Interviewer: A phenylalanine sits between two glutamates on a helical face of our target, a DUF3791 domain-containing protein from Lachnoanaerobaculum.

The target sequence, possibly a single domain, is: MEREIIYDISVLEYVLFCIEGLAKKLGKDGREVYQILTEDSDILNSYIVPSYDVLHTQGKDYIIEDILDVMKKRGLTV

The starting antibody Fv is: VH: EVQLVESGAEVKKPGASVKVSCKASGYTSDTYLMHWVRQAPGQRLEWMGWIIPLLGKTKYSQKFQDRVTITRDTSASTAYMELSSLRSEDTAIYYCARGELRLDFQSGRYRAGPLEYWGQGTLVTVSS VL: QSALTQPASVSGSPGQSITISCTGTSSDVGNFGGVSWFQQHPGKAPKLMLYDVSKRASGVSSRFSGSKSGNTASLTISGLQAEDEADYYCSSSLRGYRVVFGGGTKLTVL

This is the structural model for those sequences.
Amino acid sequence: MEREIIYDISVLEYVLFCIEGLAKKLGKDGREVYQILTEDSDILNSYIVPSYDVLHTQGKDYIIEDILDVMKKRGLTV
Amino acid sequence: EVQLVESGAEVKKPGASVKVSCKASGYTSDTYLMHWVRQAPGQRLEWMGWIIPLLGKTKYSQKFQDRVTITRDTSASTAYMELSSLRSEDTAIYYCARGELRLDFQSGRYRAGPLEYWGQGTLVTVSS
Amino acid sequence: QSALTQPASVSGSPGQSITISCTGTSSDVGNFGGVSWFQQHPGKAPKLMLYDVSKRASGVSSRFSGSKSGNTASLTISGLQAEDEADYYCSSSLRGYRVVFGGGTKLTVL
């Protein structure tokens, strides 16, 4: 794993946006969401960051629901 | 409210390292920057770098990047600043300061809020 | 030069107004990034007074106001009081959430 997968400010802001949106939707705090995305799964590095180029221009609801769908497909209980 | 409490004063010899801690409490958001700023006696404030404790991501000023390391504990409630290869010129008060990261709905970008909350400062004295 | 330029000192009498300047470049003060002002009394941590050029921090008197023109930001303190005697620092936001400070201005109230 690279030391700095999140090395562009735009990608960093997108990651923060996703975490905050998921936290609100799931009724969890940001640390809980970060743990789900990085320790209970690898969704942050395997999906959220790589999908930046395709998804970052979409609306908040679309992006958050898309990530929730990925979480369901990967068997996470949230 | 947000409170930042730093570790106690340190006395070091040239060539040593120092690690200052900053414990945050009372905060309302996980999305913030913790900055480190120093002030030598009678001198101006110098920005050293920041960490986003939620992500562990850091950025350093060019002046300090070869000697400073900013970290946090796994709970993200405590940030640390370590300065290595100390010299007498590093004698200063070291502050942690918190700025919120807020989504600006008008631009759709995150904006770094001001350095609104400050620790009490940690005096580091480097004497030969 | 990464440091913002401030006058070393300014002075005024109680009840008067004073202005402290903060001059940078188009890459800092002159960009759309925020300019902040801090008050520092001896032995104390800096206190945020203004942010985003002209917005007052919580609990800060309306005697403190801020503006910007080109690459120069200004802090104005009206109705000067003895407790306003302190060091004042400006700062500017930079790309990557980096921060640059001015050299500081000592305000004396006579």
């Amino acid at each position: 794993m690279e030391r700095e997968i999140i090395y562009d400010i735009s990608v960093l802001e997108y990651v923060l946006f996703c975490i905050e949106g998921l936290a609100k939707k799931l009724g969890k705090d940001g640390r809980e969401v970060y743990q789900i995305l990085t320790e209970d799964s690898d969704i942050l590095n395997s999906y959220i960051v790589p999908s930046y180029d395709v998804l970052h221009t979409q609306g908040k609801d679309y992006i958050i629901e898309d990530i929730l769908d990925v979480m369901k497909k990967r068997g996470l209980t949230v | 409210e947000v409170q930042l409490v730093e570790s106690g004063a340190e006395v070091k010899k040239p060539g040593a390292s120092v690690k200052v801690s900053c414990k945050a409490s009372g905060y309302t958001s996980d999305t913030y920057l913790m900055h480190w700023v120093r002030q030598a006696p009678g001198q101006r404030l110098e920005w050293m770098g920041w960490i986003i404790p939620l992500l562990g991501k850091t950025k350093y000023s060019q002046k300090f990047q070869d000697r400073v390391t900013i970290t946090r504990d796994t709970s993200a409630s405590t940030a640390y600043m370590e300065l290595s290869s100390l010299r007498s010129e590093d004698t200063a008060i070291y502050y942690c300061a918190r700025g919120e990261l807020r989504l600006d709905f008008q631009s759709g970008r995150y904006r770094a809020g001001p350095l609104e909350y400050w620790g009490q400062g940690t005096l580091v004295t480097v004497s030969s | 030069q990464s440091a913002l330029t401030q006058p070393a000192s300014v002075s005024g009498s109680p009840g008067q107004s004073i202005t402290i300047s903060c001059t940078g470049t188009s890459s800092d003060v002159g960009n759309f990034g925020g300019v902040s002002w801090f008050q520092q009394h001896p032995g104390k941590a800096p206190k945020l007074m203004l942010y985003d050029v002209s917005k007052r921090a919580s609990g800060v008197s309306s005697r403190f106001s801020g503006s910007k023109s080109g690459n120069t930001a200004s802090l104005t303190i009206s109705g000067l009081q003895a407790e306003d005697e302190a060091d004042y620092y400006c700062s500017s936001s930079l790309r990557g959430y980096r921060v640059v400070f001015g050299g500081g201005t000592k305000l004396t109230v006579l």

How do we read the results?

Designer: All structures and binding changes are computed, not measured in a lab. HC and LC mark the antibody's heavy and light chains, each numbered sequentially; other residues are the target's. Each variant builds on the incumbent, the best design so far, and is compared with it.

Interviewer: HC D30 hydrogen-bonds to the G30 and R31 backbone, and HC I52 touches L12. Good or bad for binding: HC D30P with HC I52P?

Designer: Very bad, by prediction, leaving no reliable placement. Prolines may distort the loops, though either mutation could be responsible.

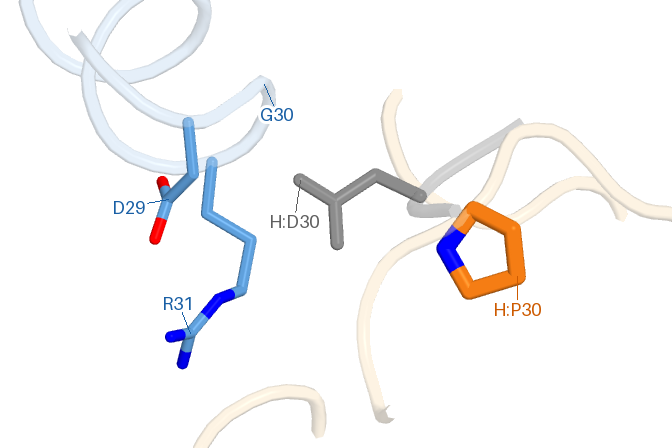
HC D30P laid onto the incumbent's pose near D29, G30 and R31, with the old side chain gray, the new orange and the target blue. Each close-up shows one of several predicted models, with close polar atoms joined by dashes; the text goes by what most predictions agree on, which may be fewer bonds.

Interviewer: HC L103 meets F17, while LC G96 grazes I9. Is HC L103T with LC G96F a gain or a loss?

Designer: A predicted loss. LC F96 reaches I9 and E13, but HC T103 lets go of F17, probably being too short and polar to cover that ring.

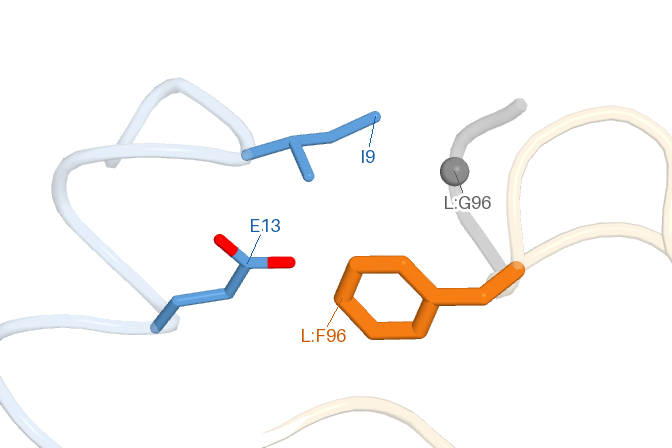
LC G96F beside I9 and E13, with the old binder laid onto the new pose.

Interviewer: HC T31 hydrogen-bonds to E20. HC K57 pairs with E4, bonds to the I6 backbone and touches L12. Is binding preserved, improved or reduced by HC T31S and K57R, plus HC L103W at F17?

Designer: Improved, in the model, so all three carry forward. HC S31 keeps the E20 bond, and HC R57 lies against I5 and L12, giving up the lysine's polar contacts. HC W103 may cover F17 better, but no mutation earns individual credit.

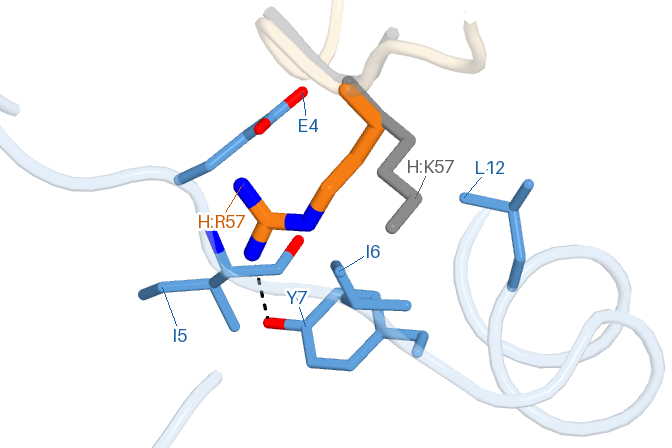
HC K57R near E4, I5, I6 and L12.

Interviewer: HC L54 nestles against I19, G30 and R31; HC T58 has no lasting contact. Good or bad: HC L54V with HC T58K?

Designer: The prediction is very bad, and the docking becomes uncertain. Valine may fall short of I19, although the added lysine could also matter.

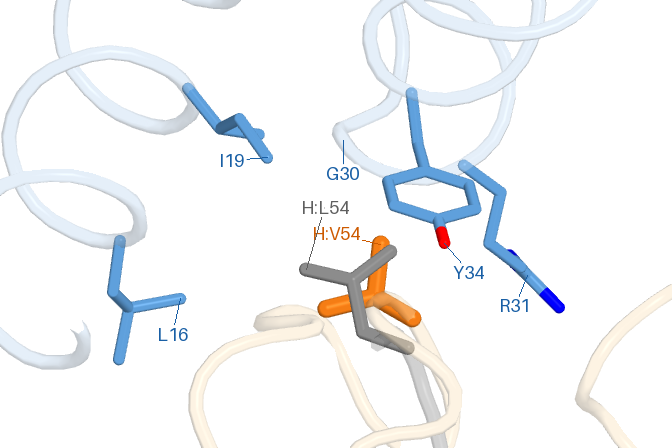
HC L54V near I19, G30 and R31.

Interviewer: HC E100 makes no regular contact, and LC Y97 hydrogen-bonds to E13. Gain or loss for HC E100D with LC Y97F?

Designer: Seemingly a large loss. LC F97 only brushes E13, and new bonds from HC Y27 to R31 and the HC Y110 backbone to E13 don't compensate. The missing hydroxyl is a plausible cause, though HC D100 might alter its loop.

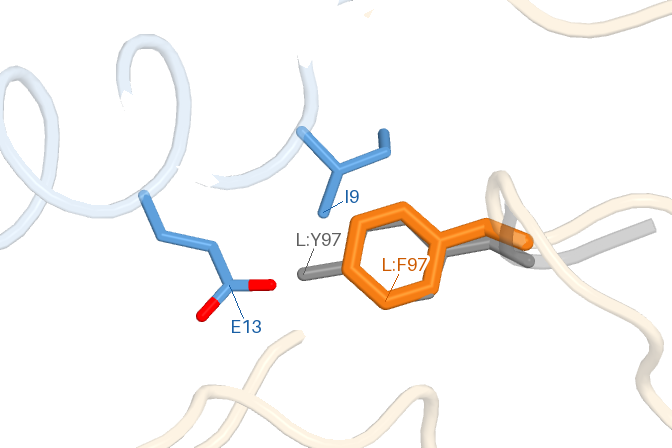
LC Y97F beside I9 and E13.

Interviewer: HC R109 forms a salt bridge with E13. How does binding fare with HC R109Y, HC L54Y at I19 and LC G96Q by I9?

Designer: Sharply reduced, the model says, with no trustworthy complex. Losing the charge pair or crowding I19 could each explain it.

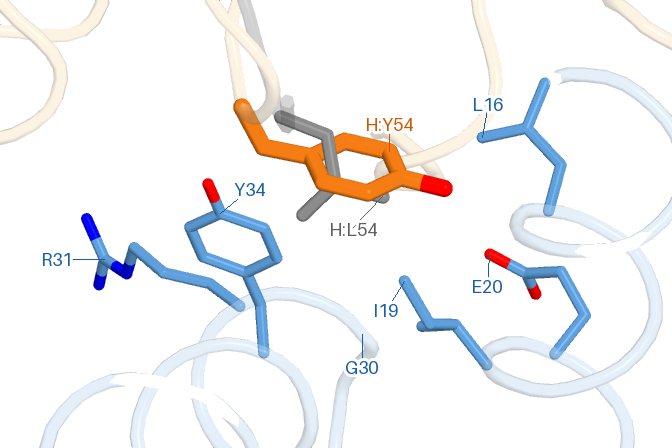
HC L54Y near I19, G30 and R31.

Interviewer: HC L55 touches L12, V15, L16 and Y34. Good or bad: HC L55I, with HC R109N opposite E13?

Designer: Very bad, as predicted. HC I55 loses V15 but keeps the rest and bonds to Y34 through its backbone, while HC Y27 bonds to R31. HC N109 disengages, so I suspect the lost salt bridge.

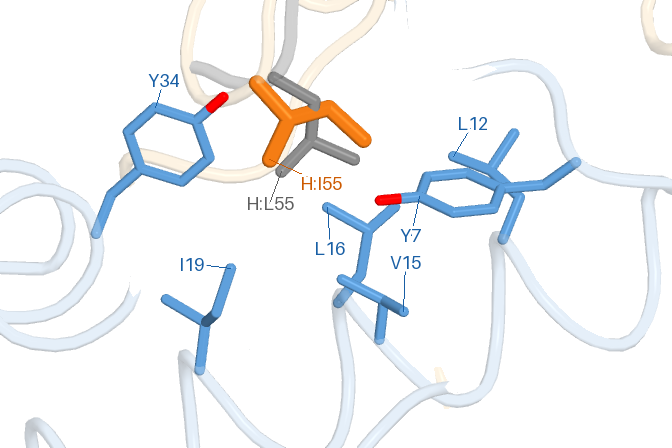
HC L55I among L12, V15, L16 and Y34.

Interviewer: HC Y110 lies across E13, L16, F17 and E20, hydrogen-bonding to E20 and the L16 and F17 backbone. Gain or loss for HC Y110W, with LC Y97Q at E13?

Designer: A heavy predicted loss, with no dependable binding mode. Tryptophan is bulkier and lacks the hydroxyl, while glutamine lacks the ring; either could hurt.

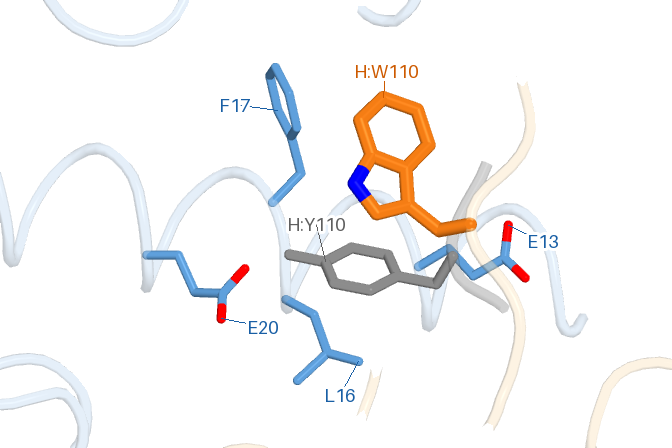
HC Y110W laid onto the incumbent's pose by E13, L16, F17 and E20.

Interviewer: HC S31 and HC Y110 bond to E20, and HC R109 to E13. Is binding preserved, improved or reduced by HC S31G, R109H and Y110F?

Designer: Greatly reduced in the prediction, which cannot place the antibody reliably. Removing hydroxyls and a full positive charge probably leaves both glutamates short of partners.

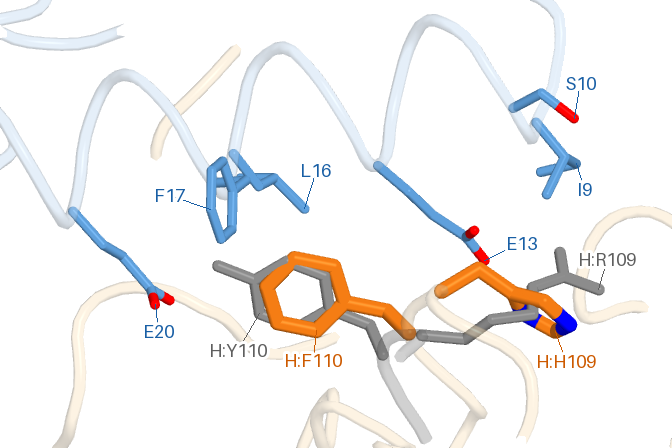
HC Y110F and HC R109H near E13, L16, F17 and E20.

Interviewer: Good or bad: HC L55A alone, at the patch of L12, V15, L16 and Y34?

Designer: Very bad, computationally, and no convincing arrangement emerges. A methyl group is presumably too small for this hydrophobic patch.

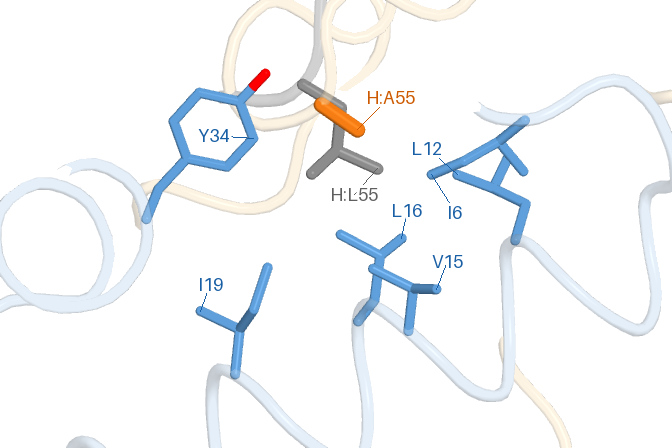
HC L55A facing L12, V15, L16 and Y34.

Interviewer: And HC L55V at that patch, with LC G96D by I9: gain or loss?

Designer: Seemingly a gain, and both join the incumbent. HC V55 touches L16 and Y34, bonding to Y34 through its backbone. The HC L54 backbone now bonds to R31, which HC A76 also meets. LC D96 still only skims I9. Valine may let the loop settle closer while retaining enough bulk, but its effect isn't isolated.

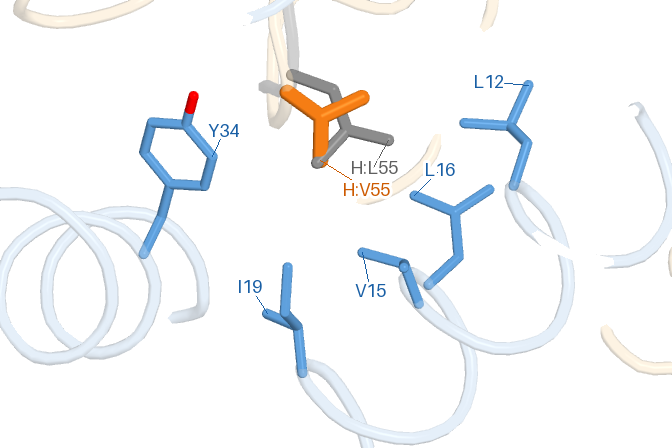
HC L55V near L16 and Y34.

Interviewer: HC I52 now rests against L12 and L16. What does HC I52N do to binding?

Designer: Predicted binding drops steeply, and the placement becomes doubtful. A polar amide likely suits those leucines poorly.

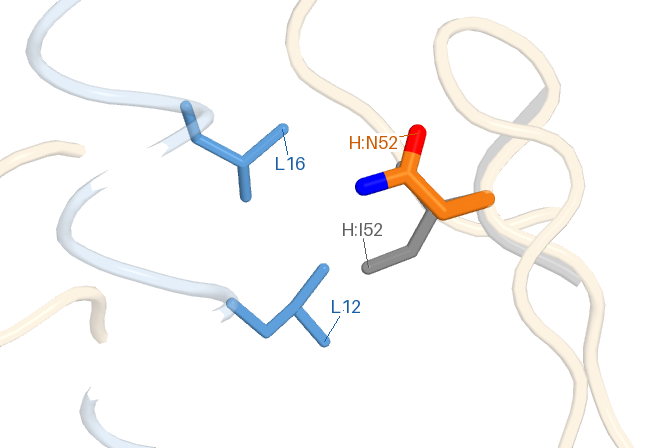
HC I52N laid onto the incumbent's pose beside L12 and L16.

Interviewer: HC D30 touches G30 and bonds to its backbone. Good or bad: HC D30H?

Designer: Neither, by prediction, so the incumbent stays. HC H30 disengages, and HC L54 and HC A76 lose their new R31 contacts. However, HC R72 no longer sits near the like-charged R31, which may offset that.

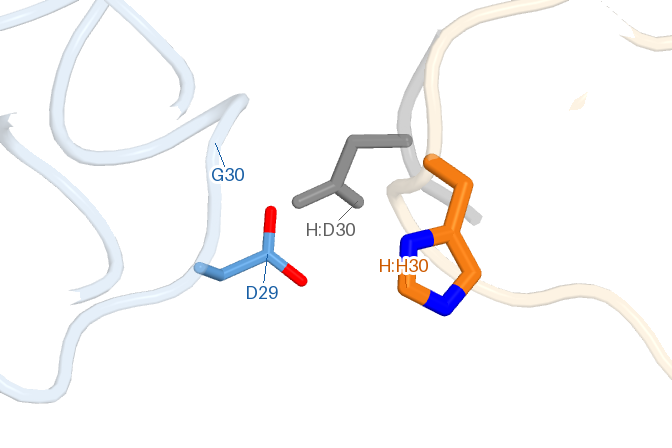
HC D30H near D29 and G30.

Interviewer: LC R95 lightly touches I9 and S10. Gain or loss for LC R95M, with HC L54F at I19 and HC Y110L at F17 and E20?

Designer: A large computed loss, without a credible docking. Leucine cannot reproduce the tyrosine's side-chain hydrogen bonds, and phenylalanine may crowd I19, but the blame can't be divided.

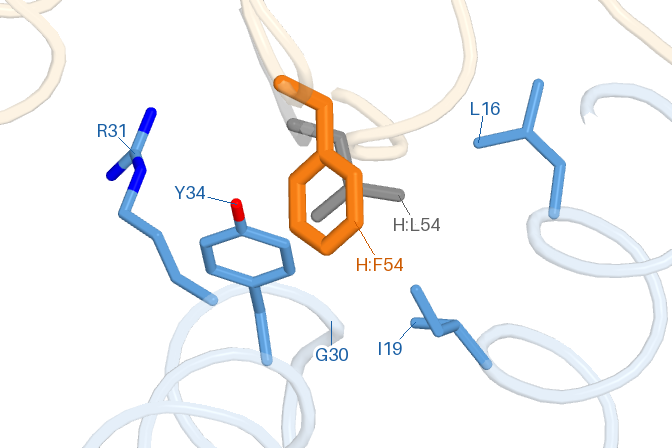
HC L54F near I19, G30 and R31.

Interviewer: Is binding preserved, improved or reduced by HC S31L and HC Y110F, both at E20, plus HC V55Q at L16 and Y34?

Designer: Much reduced, in the model, with the complex unresolved. E20 loses hydroxyl partners and a hydrophobic patch receives an amide, both plausible costs.

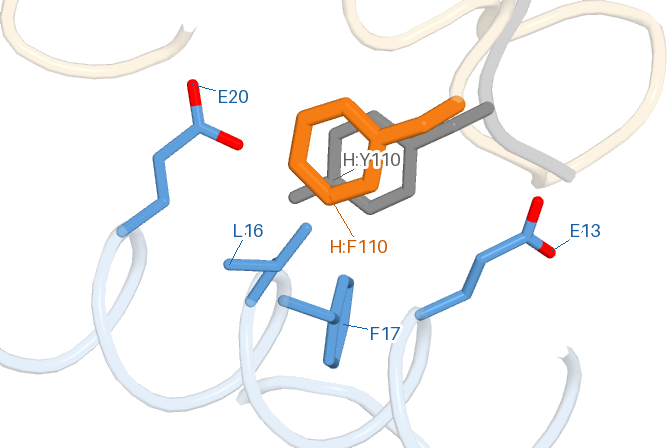
HC Y110F by E13, L16, F17 and E20.

Interviewer: Good or bad: HC S31Y alone, replacing the serine that bonds to E20?

Designer: Good, by prediction, and it is kept. HC Y31 leans against E20 instead, while HC Y110 still supplies a hydrogen bond there, so the broader surface probably pays. HC D30 regains the R31 backbone, though near the like-charged D29, and HC R109 presses against E13. The bond from HC L54 to R31 and the contact of HC V55 with L16 disappear, as does the approach of HC R72 to R31.

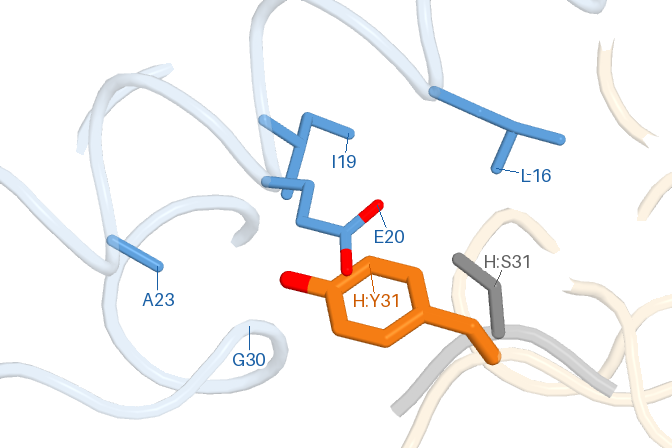
HC S31Y near I19, E20 and A23.

Interviewer: Which design comes out best?

Designer: That one, predicted to be far better than the start, with a confidently modelled interface. It carries HC T31Y, L55V, K57R and L103W, plus LC G96D.

Its sequence is: VH: EVQLVESGAEVKKPGASVKVSCKASGYTSDYYLMHWVRQAPGQRLEWMGWIIPLVGRTKYSQKFQDRVTITRDTSASTAYMELSSLRSEDTAIYYCARGELRWDFQSGRYRAGPLEYWGQGTLVTVSS VL: QSALTQPASVSGSPGQSITISCTGTSSDVGNFGGVSWFQQHPGKAPKLMLYDVSKRASGVSSRFSGSKSGNTASLTISGLQAEDEADYYCSSSLRDYRVVFGGGTKLTVL

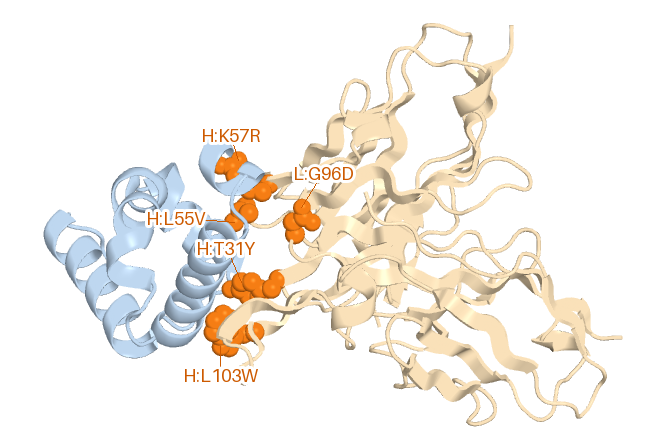
The final complex, target pale blue and binder pale orange, with side chains that differ from the start as orange spheres.

Interviewer: What does this target want from a binder?

Designer: The predictions favor moderately sized hydrophobic residues at HC 52, 54 and 55, against L12, L16, I19 and Y34. They favor tyrosine at HC 31 against E20 and, less certainly, tryptophan at HC 103 over F17. The glutamates appear to want polar partners: HC Y110 for E20, and HC R109 and LC Y97 for E13, although those were only replaced alongside other mutations. HC 30 seems more forgiving. The predictions argue against making HC 52 polar, shrinking HC 55 to alanine, or stripping the glutamates of their partners.